# Varying a nanobody against a DoxX-like protein

The target was a DoxX-like protein from Actinomycetes, possibly a single domain of it.

Target sequence: MMLRLAGLVIAGTGAAHFAAPELFNPITKAAFPENTREWTYGVGAVEVALGLAVTSKKTRLLGLAGTAGYAYWLTSRVRAGRAEG

Starting nanobody, numbered sequentially along the chain: QVQLVEYGGGSVQAGGYLRLSCVASGSISSLSPMGWYRQAPGKERELVASIVGDGGTDYADSVKGRFTISRDNAKNTVYLQMNSLKPEDTAVYYCAAFIPSEDFTLYWGQGTQVTVSS

Structure prediction before any mutation:
Amino acid sequence: MMLRLAGLVIAGTGAAHFAAPELFNPITKAAFPENTREWTYGVGAVEVALGLAVTSKKTRLLGLAGTAGYAYWLTSRVRAGRAEG
Amino acid sequence: QVQLVEYGGGSVQAGGYLRLSCVASGSISSLSPMGWYRQAPGKERELVASIVGDGGTDYADSVKGRFTISRDNAKNTVYLQMNSLKPEDTAVYYCAAFIPSEDFTLYWGQGTQVTVSS
Repeated sequence: MMLRLAGLVIAGTGAAHFAAPELFNPITKAAFPENTREWTYGVGAVEVALGLAVTSKKTRLLGLAGTAGYAYWLTSRVRAGRAEG
Repeated sequence: QVQLVEYGGGSVQAGGYLRLSCVASGSISSLSPMGWYRQAPGKERELVASIVGDGGTDYADSVKGRFTISRDNAKNTVYLQMNSLKPEDTAVYYCAAFIPSEDFTLYWGQGTQVTVSS
């Protein structure tokens, strides 16, 4: 129950990248200073896929592992981008 | 359900200042992206400033150096300090927030008018 809800929240956050990409600029510009809009849509799509993977018991472990790896990767890019600015 | 209410709009002369507030009622996460958009007559709605949970901000080029977005998570409030106002800043200003929840919706306030006279 709770992990299905967490998966829906992750997927919804991903979908929001398509509805209001500019709200994510403080993160996506730091991580991807060039082609930011394309990257915003790309990471949004990844989050939708990861969130949906977490919602299903069959794919939940893969979804959780993928989400952890994605979060680590994105955080690293954001920190690097902000340190260079 | 979350409701966003904007305060602080009004009329000022060019060179003046205003501070907008957006108060969120209901459950809102400190991680929710929030921002200010504006829409002038005959133009499309455009981003003015956005703020995310770790304090990261972004600004439209036309307002950089003049506007500052900030957030008070204890009060569920986002502020827009607008300095050195120009007639081109005249618009309806809207608060927006994305709430990552199972009812996840992009929420908009009703808007507050800002008018800058020459």

All structures and outcomes here were computed by a structure prediction model, not measured, and real binding may differ.

## 1. E102Y

E102Y was predicted to leave binding about the same. In the nanobody's CDR3, Glu102 had rested against target Leu5, whereas tyrosine only grazed target Leu5 and Val9. The ring found no snug hydrophobic seat, and the starting design was kept.

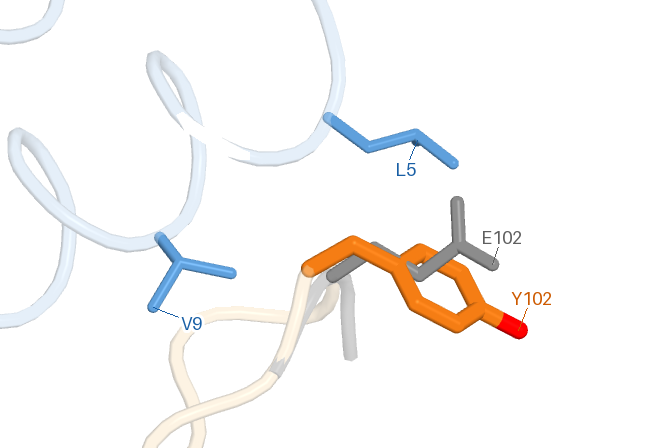
E102Y near target Leu5 and Val9, with the old side chain in gray, the new one in orange and target residues in blue. Throughout, dashed lines are the polar contacts of just the one model drawn; a bond that most other predictions lack is treated as absent in the text.

## 2. V52I

The V52I mutant performed about as well in silico as the starting design, which stayed in place. Val52 in CDR2 lay against target Pro26 and Ile27. The longer isoleucine kept both and reached target Phe24, while the nanobody's Phe104 picked up target Leu8. These extra nonpolar contacts brought no clear benefit.

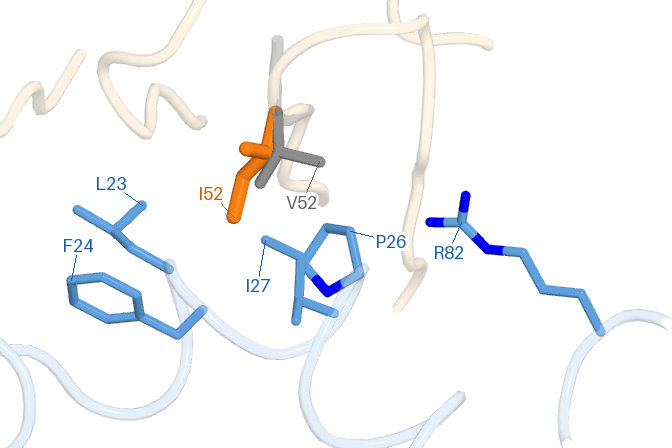
V52I with target Phe24, Pro26 and Ile27.

## 3. P33F

P33F was predicted to impair binding and was dropped. Pro33 in CDR1 had sat against target Leu23 and Phe24. With phenylalanine, the nanobody bound in a different pose, and the ring met target Pro26 and Ile27 instead. It was probably too bulky for the original seat.

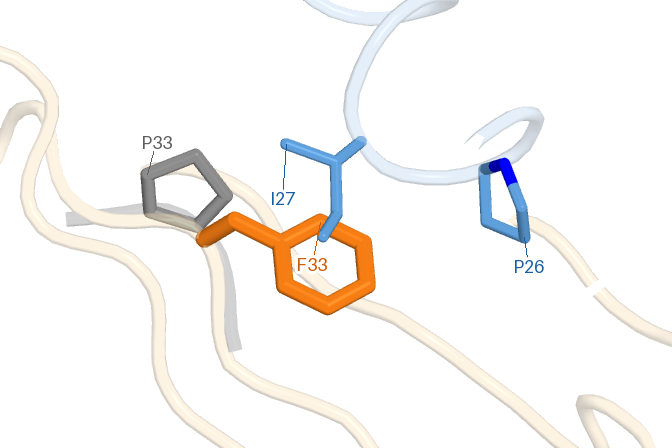
P33F with target Pro26 and Ile27, the old binder laid onto the new pose.

## 4. S50F/P100W

S50F/P100W was predicted to destabilize the complex severely and was discarded. Ser50 in CDR2 had hydrogen-bonded to the backbone of target Glu22 and nestled against target Leu23 and Pro26. Pro100 in CDR3 had only brushed target Val9 and Thr13. The mutant could not be placed reliably on the target, and either large ring might have crowded the interface.

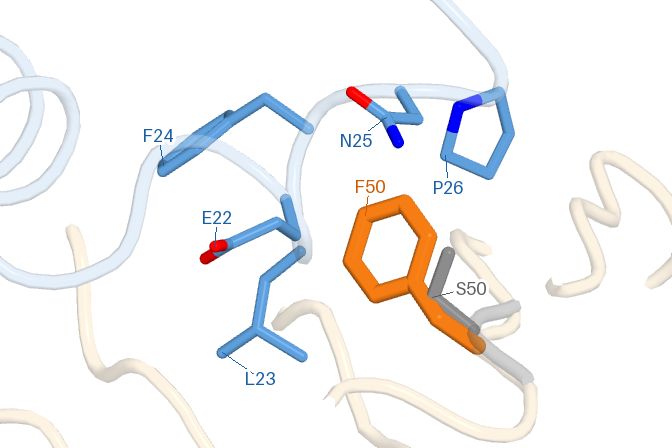
S50F near target Glu22, Leu23 and Pro26, the mutant laid onto the earlier pose.

## 5. G35E/S50F

The G35E/S50F mutant was predicted to bind far worse, so the starting design remained. Gly35 in CDR1 had lightly touched target Leu23, a poor neighbor for a charged glutamate. No dependable binding mode emerged. The two failures shared Phe50, which cast suspicion on it without isolating it.

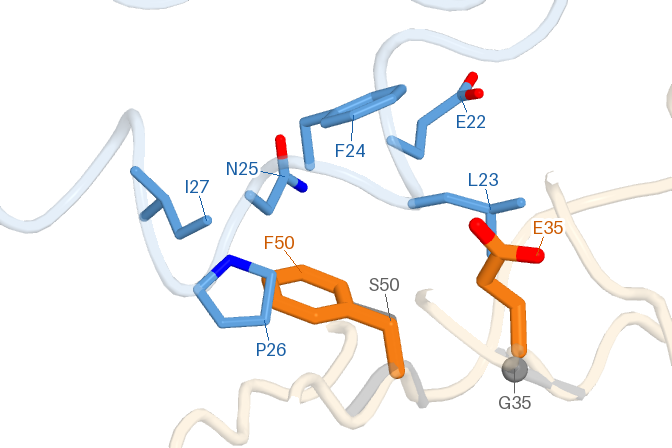
G35E/S50F near target Glu22, Leu23 and Pro26, the mutant laid onto the earlier pose.

## 6. D54K/T57K

D54K/T57K made little difference to predicted binding and was not adopted. In CDR2, Asp54 had formed a salt bridge with target Arg82, while the like-charged lysine held no lasting contact. Lys57 skimmed target Pro26 just as threonine had. The salt bridge thus seemed dispensable, perhaps because water competes well with exposed charge pairs.

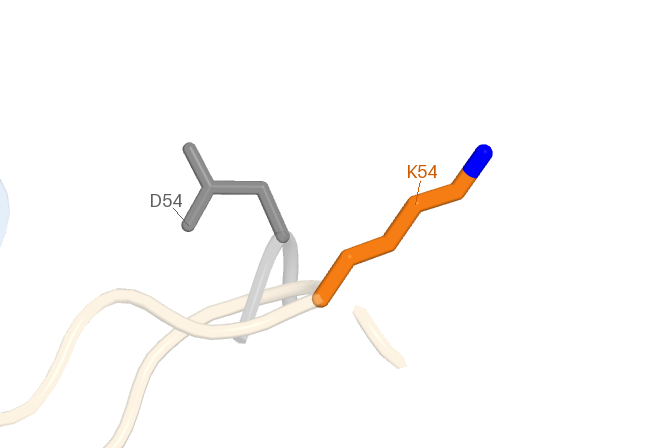
D54K, the old binder laid onto the new pose, with no target residue close enough to draw.

## 7. F104P

F104P was predicted to improve binding and became the best design so far. Phe104 in CDR3 had made only glancing contact with target Gly12, whereas proline settled against both Val9 and Gly12 of the target. A glycine leaves a helix surface shallow, which may suit a compact ring. Proline may also have stiffened the loop.

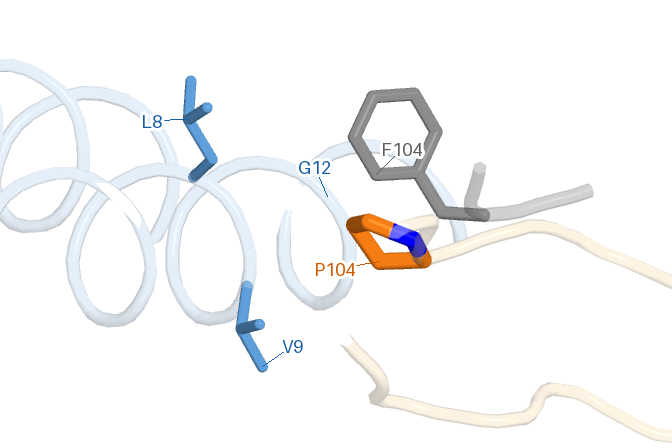
F104P with target Leu8, Val9 and Gly12.

## 8. V52R/P100M

Added to the F104P design, V52R/P100M was predicted to impair binding sharply and was rejected. No reliable pose remained. Arginine brought a long, charged side chain to where Val52 had met nonpolar target Pro26 and Ile27, a plausible mismatch. However, methionine at the lightly engaged position 100 could also have contributed.

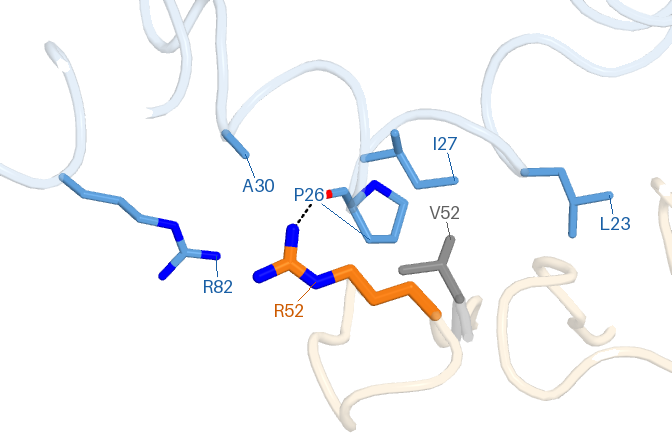
V52R with target Pro26, Ile27 and Arg82.

## 9. G56F

The G56F mutant underperformed the F104P design in silico and was set aside. Gly56 in CDR2 had scarcely reached target Pro26 and Arg82. Phenylalanine pressed against both, plus target Ile27, Ala30 and Val78, while the nanobody's Asp54 lost its salt bridge. Since that bridge had seemed dispensable, the contacts did not explain the decline. The loop may need glycine's backbone freedom.

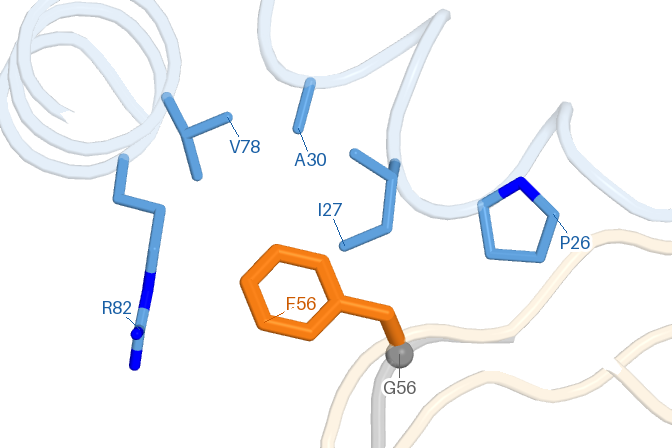
G56F with target Pro26, Ile27, Ala30, Val78 and Arg82.

## 10. S50P/F98Y

S50P/F98Y was predicted to bind much worse and was not kept. Phe98 in CDR3 had covered target Gly12, Thr13 and Ala16, and the mutant had no trustworthy pose. Tyrosine's hydroxyl may have lacked a partner on this largely nonpolar surface, or proline may have distorted the strand carrying nanobody position 50.

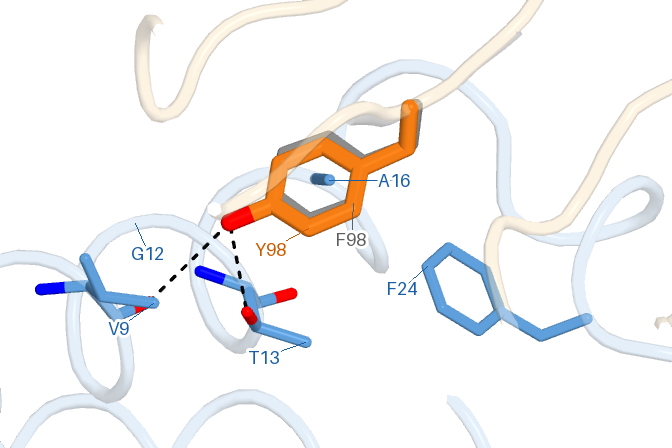
F98Y with target Gly12, Thr13 and Ala16.

## 11. G56Y/P100L

G56Y/P100L was predicted to destabilize the complex, leaving F104P the best design so far. Tyr56 lay against target Pro26, Ile27, Val78 and Arg82, and hydrogen-bonded to the arginine. Leu100, like proline, only skimmed target Val9 and Thr13. The nanobody lost the Asp54 salt bridge and Pro104's contact with target Gly12. The result resembled G56F, although the leucine's share was unknown.

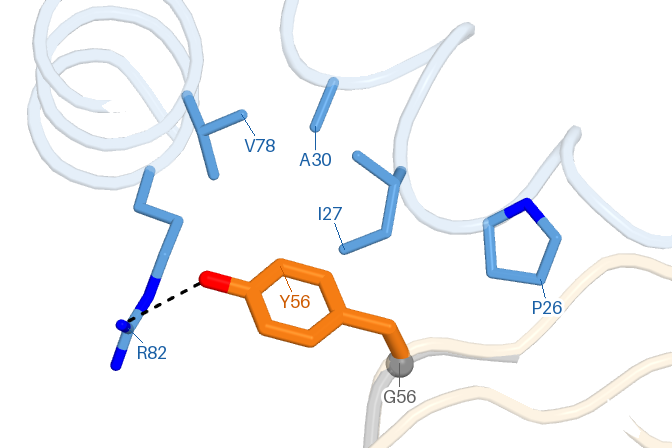
G56Y with target Pro26, Ile27, Val78 and Arg82.

## 12. F98E

F98E was predicted to impair binding drastically and was abandoned. The ring's contacts with target Gly12, Thr13 and Ala16 gave way to an uncertain pose. Burying a carboxylate without a countercharge is costly, so this single change suggested that nanobody position 98 needed a nonpolar side chain.

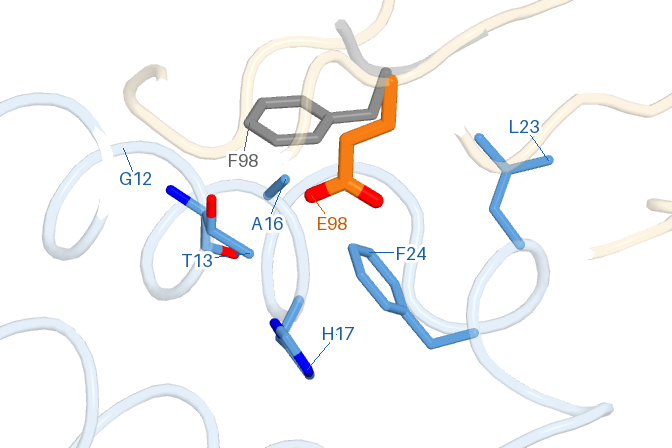
F98E near target Gly12, Thr13 and Ala16, the mutant laid onto the earlier pose.

## 13. G35V/S50G

The G35V/S50G mutant badly underperformed in silico and was not carried forward. It had no convincing placement on the target. Both nanobody positions had faced target Leu23, where valine added bulk and glycine removed the serine side chain. Either could have spoiled a close fit.

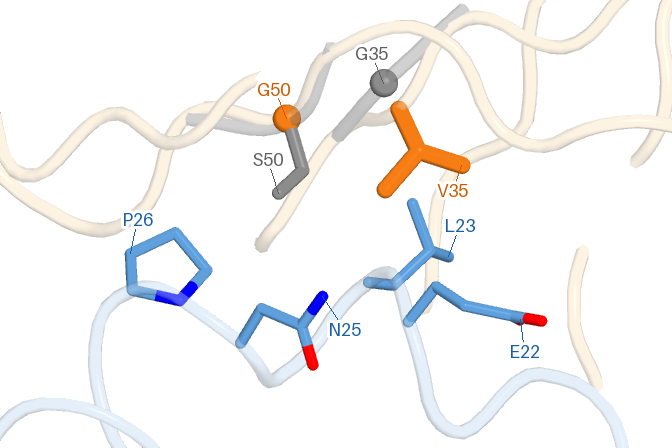
G35V/S50G near target Glu22, Leu23 and Pro26, the mutant laid onto the earlier pose.

## 14. V52T

V52T left predicted binding essentially unchanged, and valine was retained. Threonine has nearly the same shape and kept the contacts with target Pro26 and Ile27. Together with V52I, this suggested that a compact, beta-branched side chain sufficed here, even with a hydroxyl.

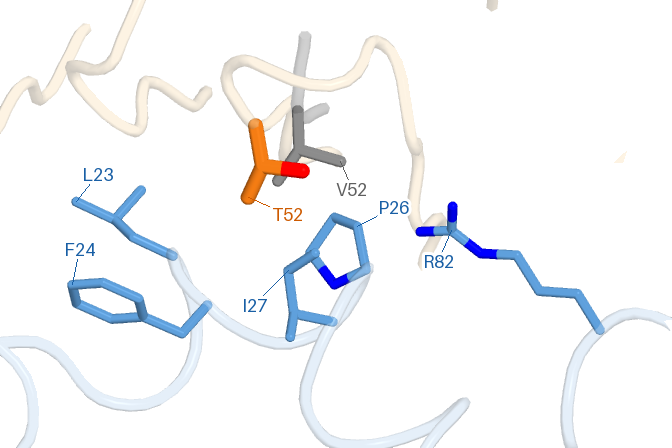
V52T with target Phe24, Pro26 and Ile27.

## 15. S50R

S50R was predicted to destabilize the complex greatly and was discarded. Although target Glu22 offered an opposite charge nearby, no credible pose was found. This was the first change tested alone at nanobody position 50, and it suggested that the space beside target Leu23 and Pro26 could not hold a long, charged side chain.

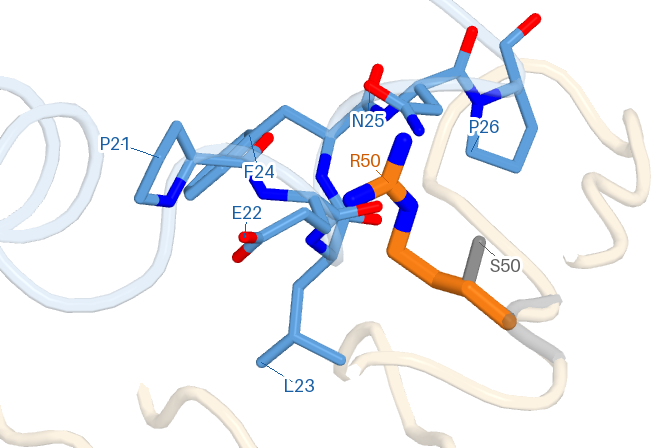
S50R near target Glu22, Leu23 and Pro26, the mutant laid onto the earlier pose.

## 16. M34F

The M34F mutant was predicted to bind worse, so the F104P design stood. Both side chains at this CDR1 position made only slight contact with target Leu23. Elsewhere, the nanobody lost Ser50's hydrogen bond to target Glu22 and Pro104's contact with target Gly12. This methionine usually points into the nanobody core, so the ring may have shifted the loops from within.

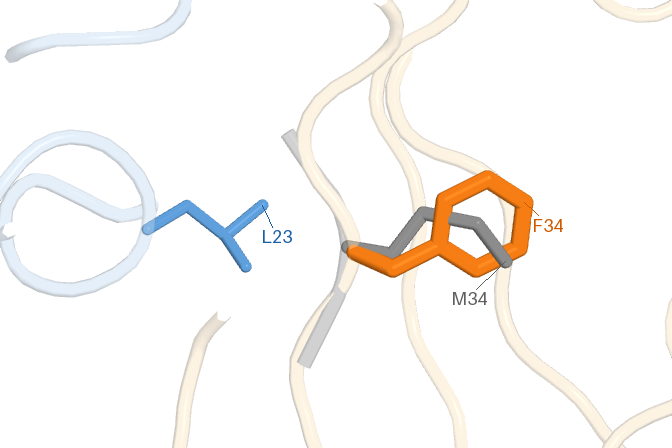
M34F near target Leu23.

## 17. P33I/F98L

P33I/F98L was predicted to improve binding and, with F104P retained, became the best design so far. Ile33 kept proline's contacts with target Leu23 and Phe24 and added target Ile27. Leu98 kept target Thr13 but traded Gly12 and Ala16 for Phe24. The two aliphatic side chains may have fitted better around target Phe24, though neither change was tested alone.

Other contacts shifted too. The nanobody's Tyr37 swapped its packing on target Leu23 for a hydrogen bond to that residue's backbone, Ala96 met the same leucine, and Asp103 reached target Leu5. Ser50's hydrogen bond and Pro104's contact with target Gly12 disappeared, so neither appeared essential.

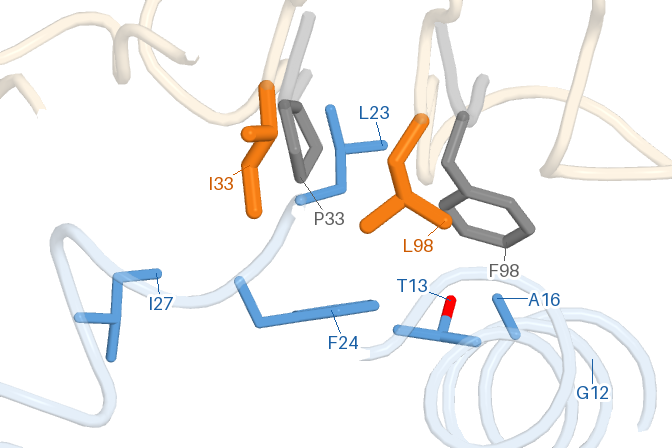
P33I/F98L with target Thr13, Leu23, Phe24 and Ile27.

## 18. G56N/L106F

Against this triple mutant, G56N/L106F was predicted to bind far worse and was rejected. Leu106 in CDR3 had fitted against target Ala16 and Ala20, while Gly56 had lain lightly on target Pro26 and Arg82. The pose became unreliable. Phenylalanine may have been too large beside the alanines, or losing glycine may again have strained CDR2.

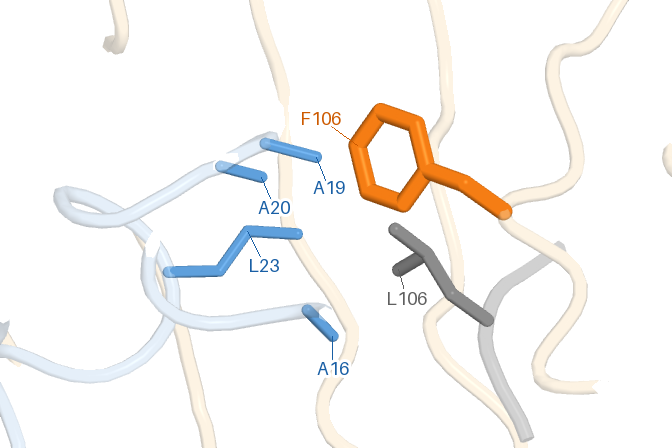
L106F with target Ala16, Ala19, Ala20 and Leu23.

## 19. D54E

D54E was predicted to be roughly neutral for binding, and aspartate was kept. Glutamate preserved the charge but formed no persistent target contact in place of the salt bridge to target Arg82. As with lysine here, losing that bridge seemed to cost little.

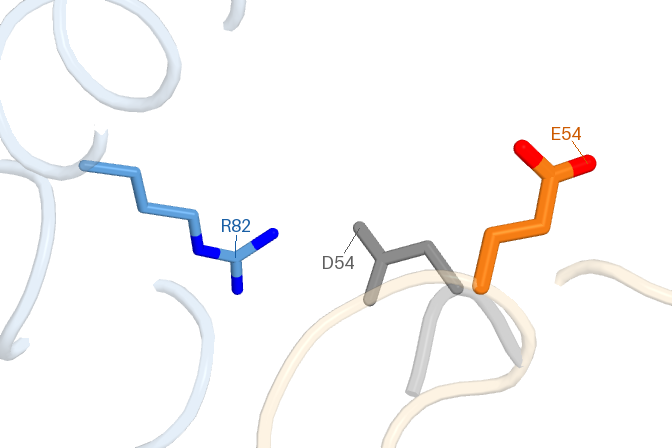
D54E near target Arg82.

## What the predictions favor

The best design overall carried P33I/F98L/F104P. It was predicted to bind far better than the starting nanobody, although its modelled interface was only moderately confident.

Final sequence: QVQLVEYGGGSVQAGGYLRLSCVASGSISSLSIMGWYRQAPGKERELVASIVGDGGTDYADSVKGRFTISRDNAKNTVYLQMNSLKPEDTAVYYCAALIPSEDPTLYWGQGTQVTVSS

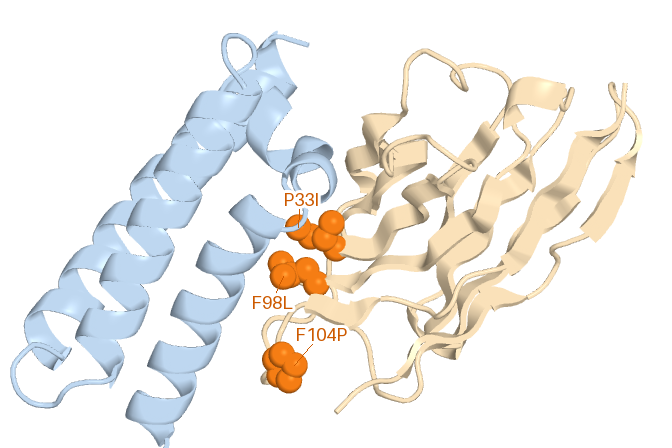
The final complex, with the target in pale blue, the nanobody in pale orange and the changed side chains as orange spheres.

The predictions favor compact, mostly nonpolar side chains against the target's helical surface. Around target Leu23, Phe24, Pro26 and Ile27, that means isoleucine at nanobody position 33 paired with leucine at 98, a small serine at 50, and valine, isoleucine or threonine at 52. Nanobody Leu106 covers target Ala16 and Ala20. Proline is favored at 104, although its packing on target Gly12 did not persist.

Polar contacts complete the modelled interface. Nanobody Tyr37 hydrogen-bonds to target Glu22 and the Leu23 backbone, Arg45 to the target's Ala19 backbone, and Thr105 to its Thr13 backbone. Nanobody Asp58 pairs with target Asn25 and Lys29. These four positions were never varied, while the salt bridge from Asp54 to target Arg82 appeared optional.

The predictions disfavor phenylalanine at nanobody positions 33, 34 and 56, arginine at 50 and glutamate at 98. Every mutant that replaced Gly35, Ser50, Gly56, Pro100 or Leu106 also fared worse, though mostly in pairs that left the cause uncertain. Close fit appears to matter more to this target than added bulk or extra contacts.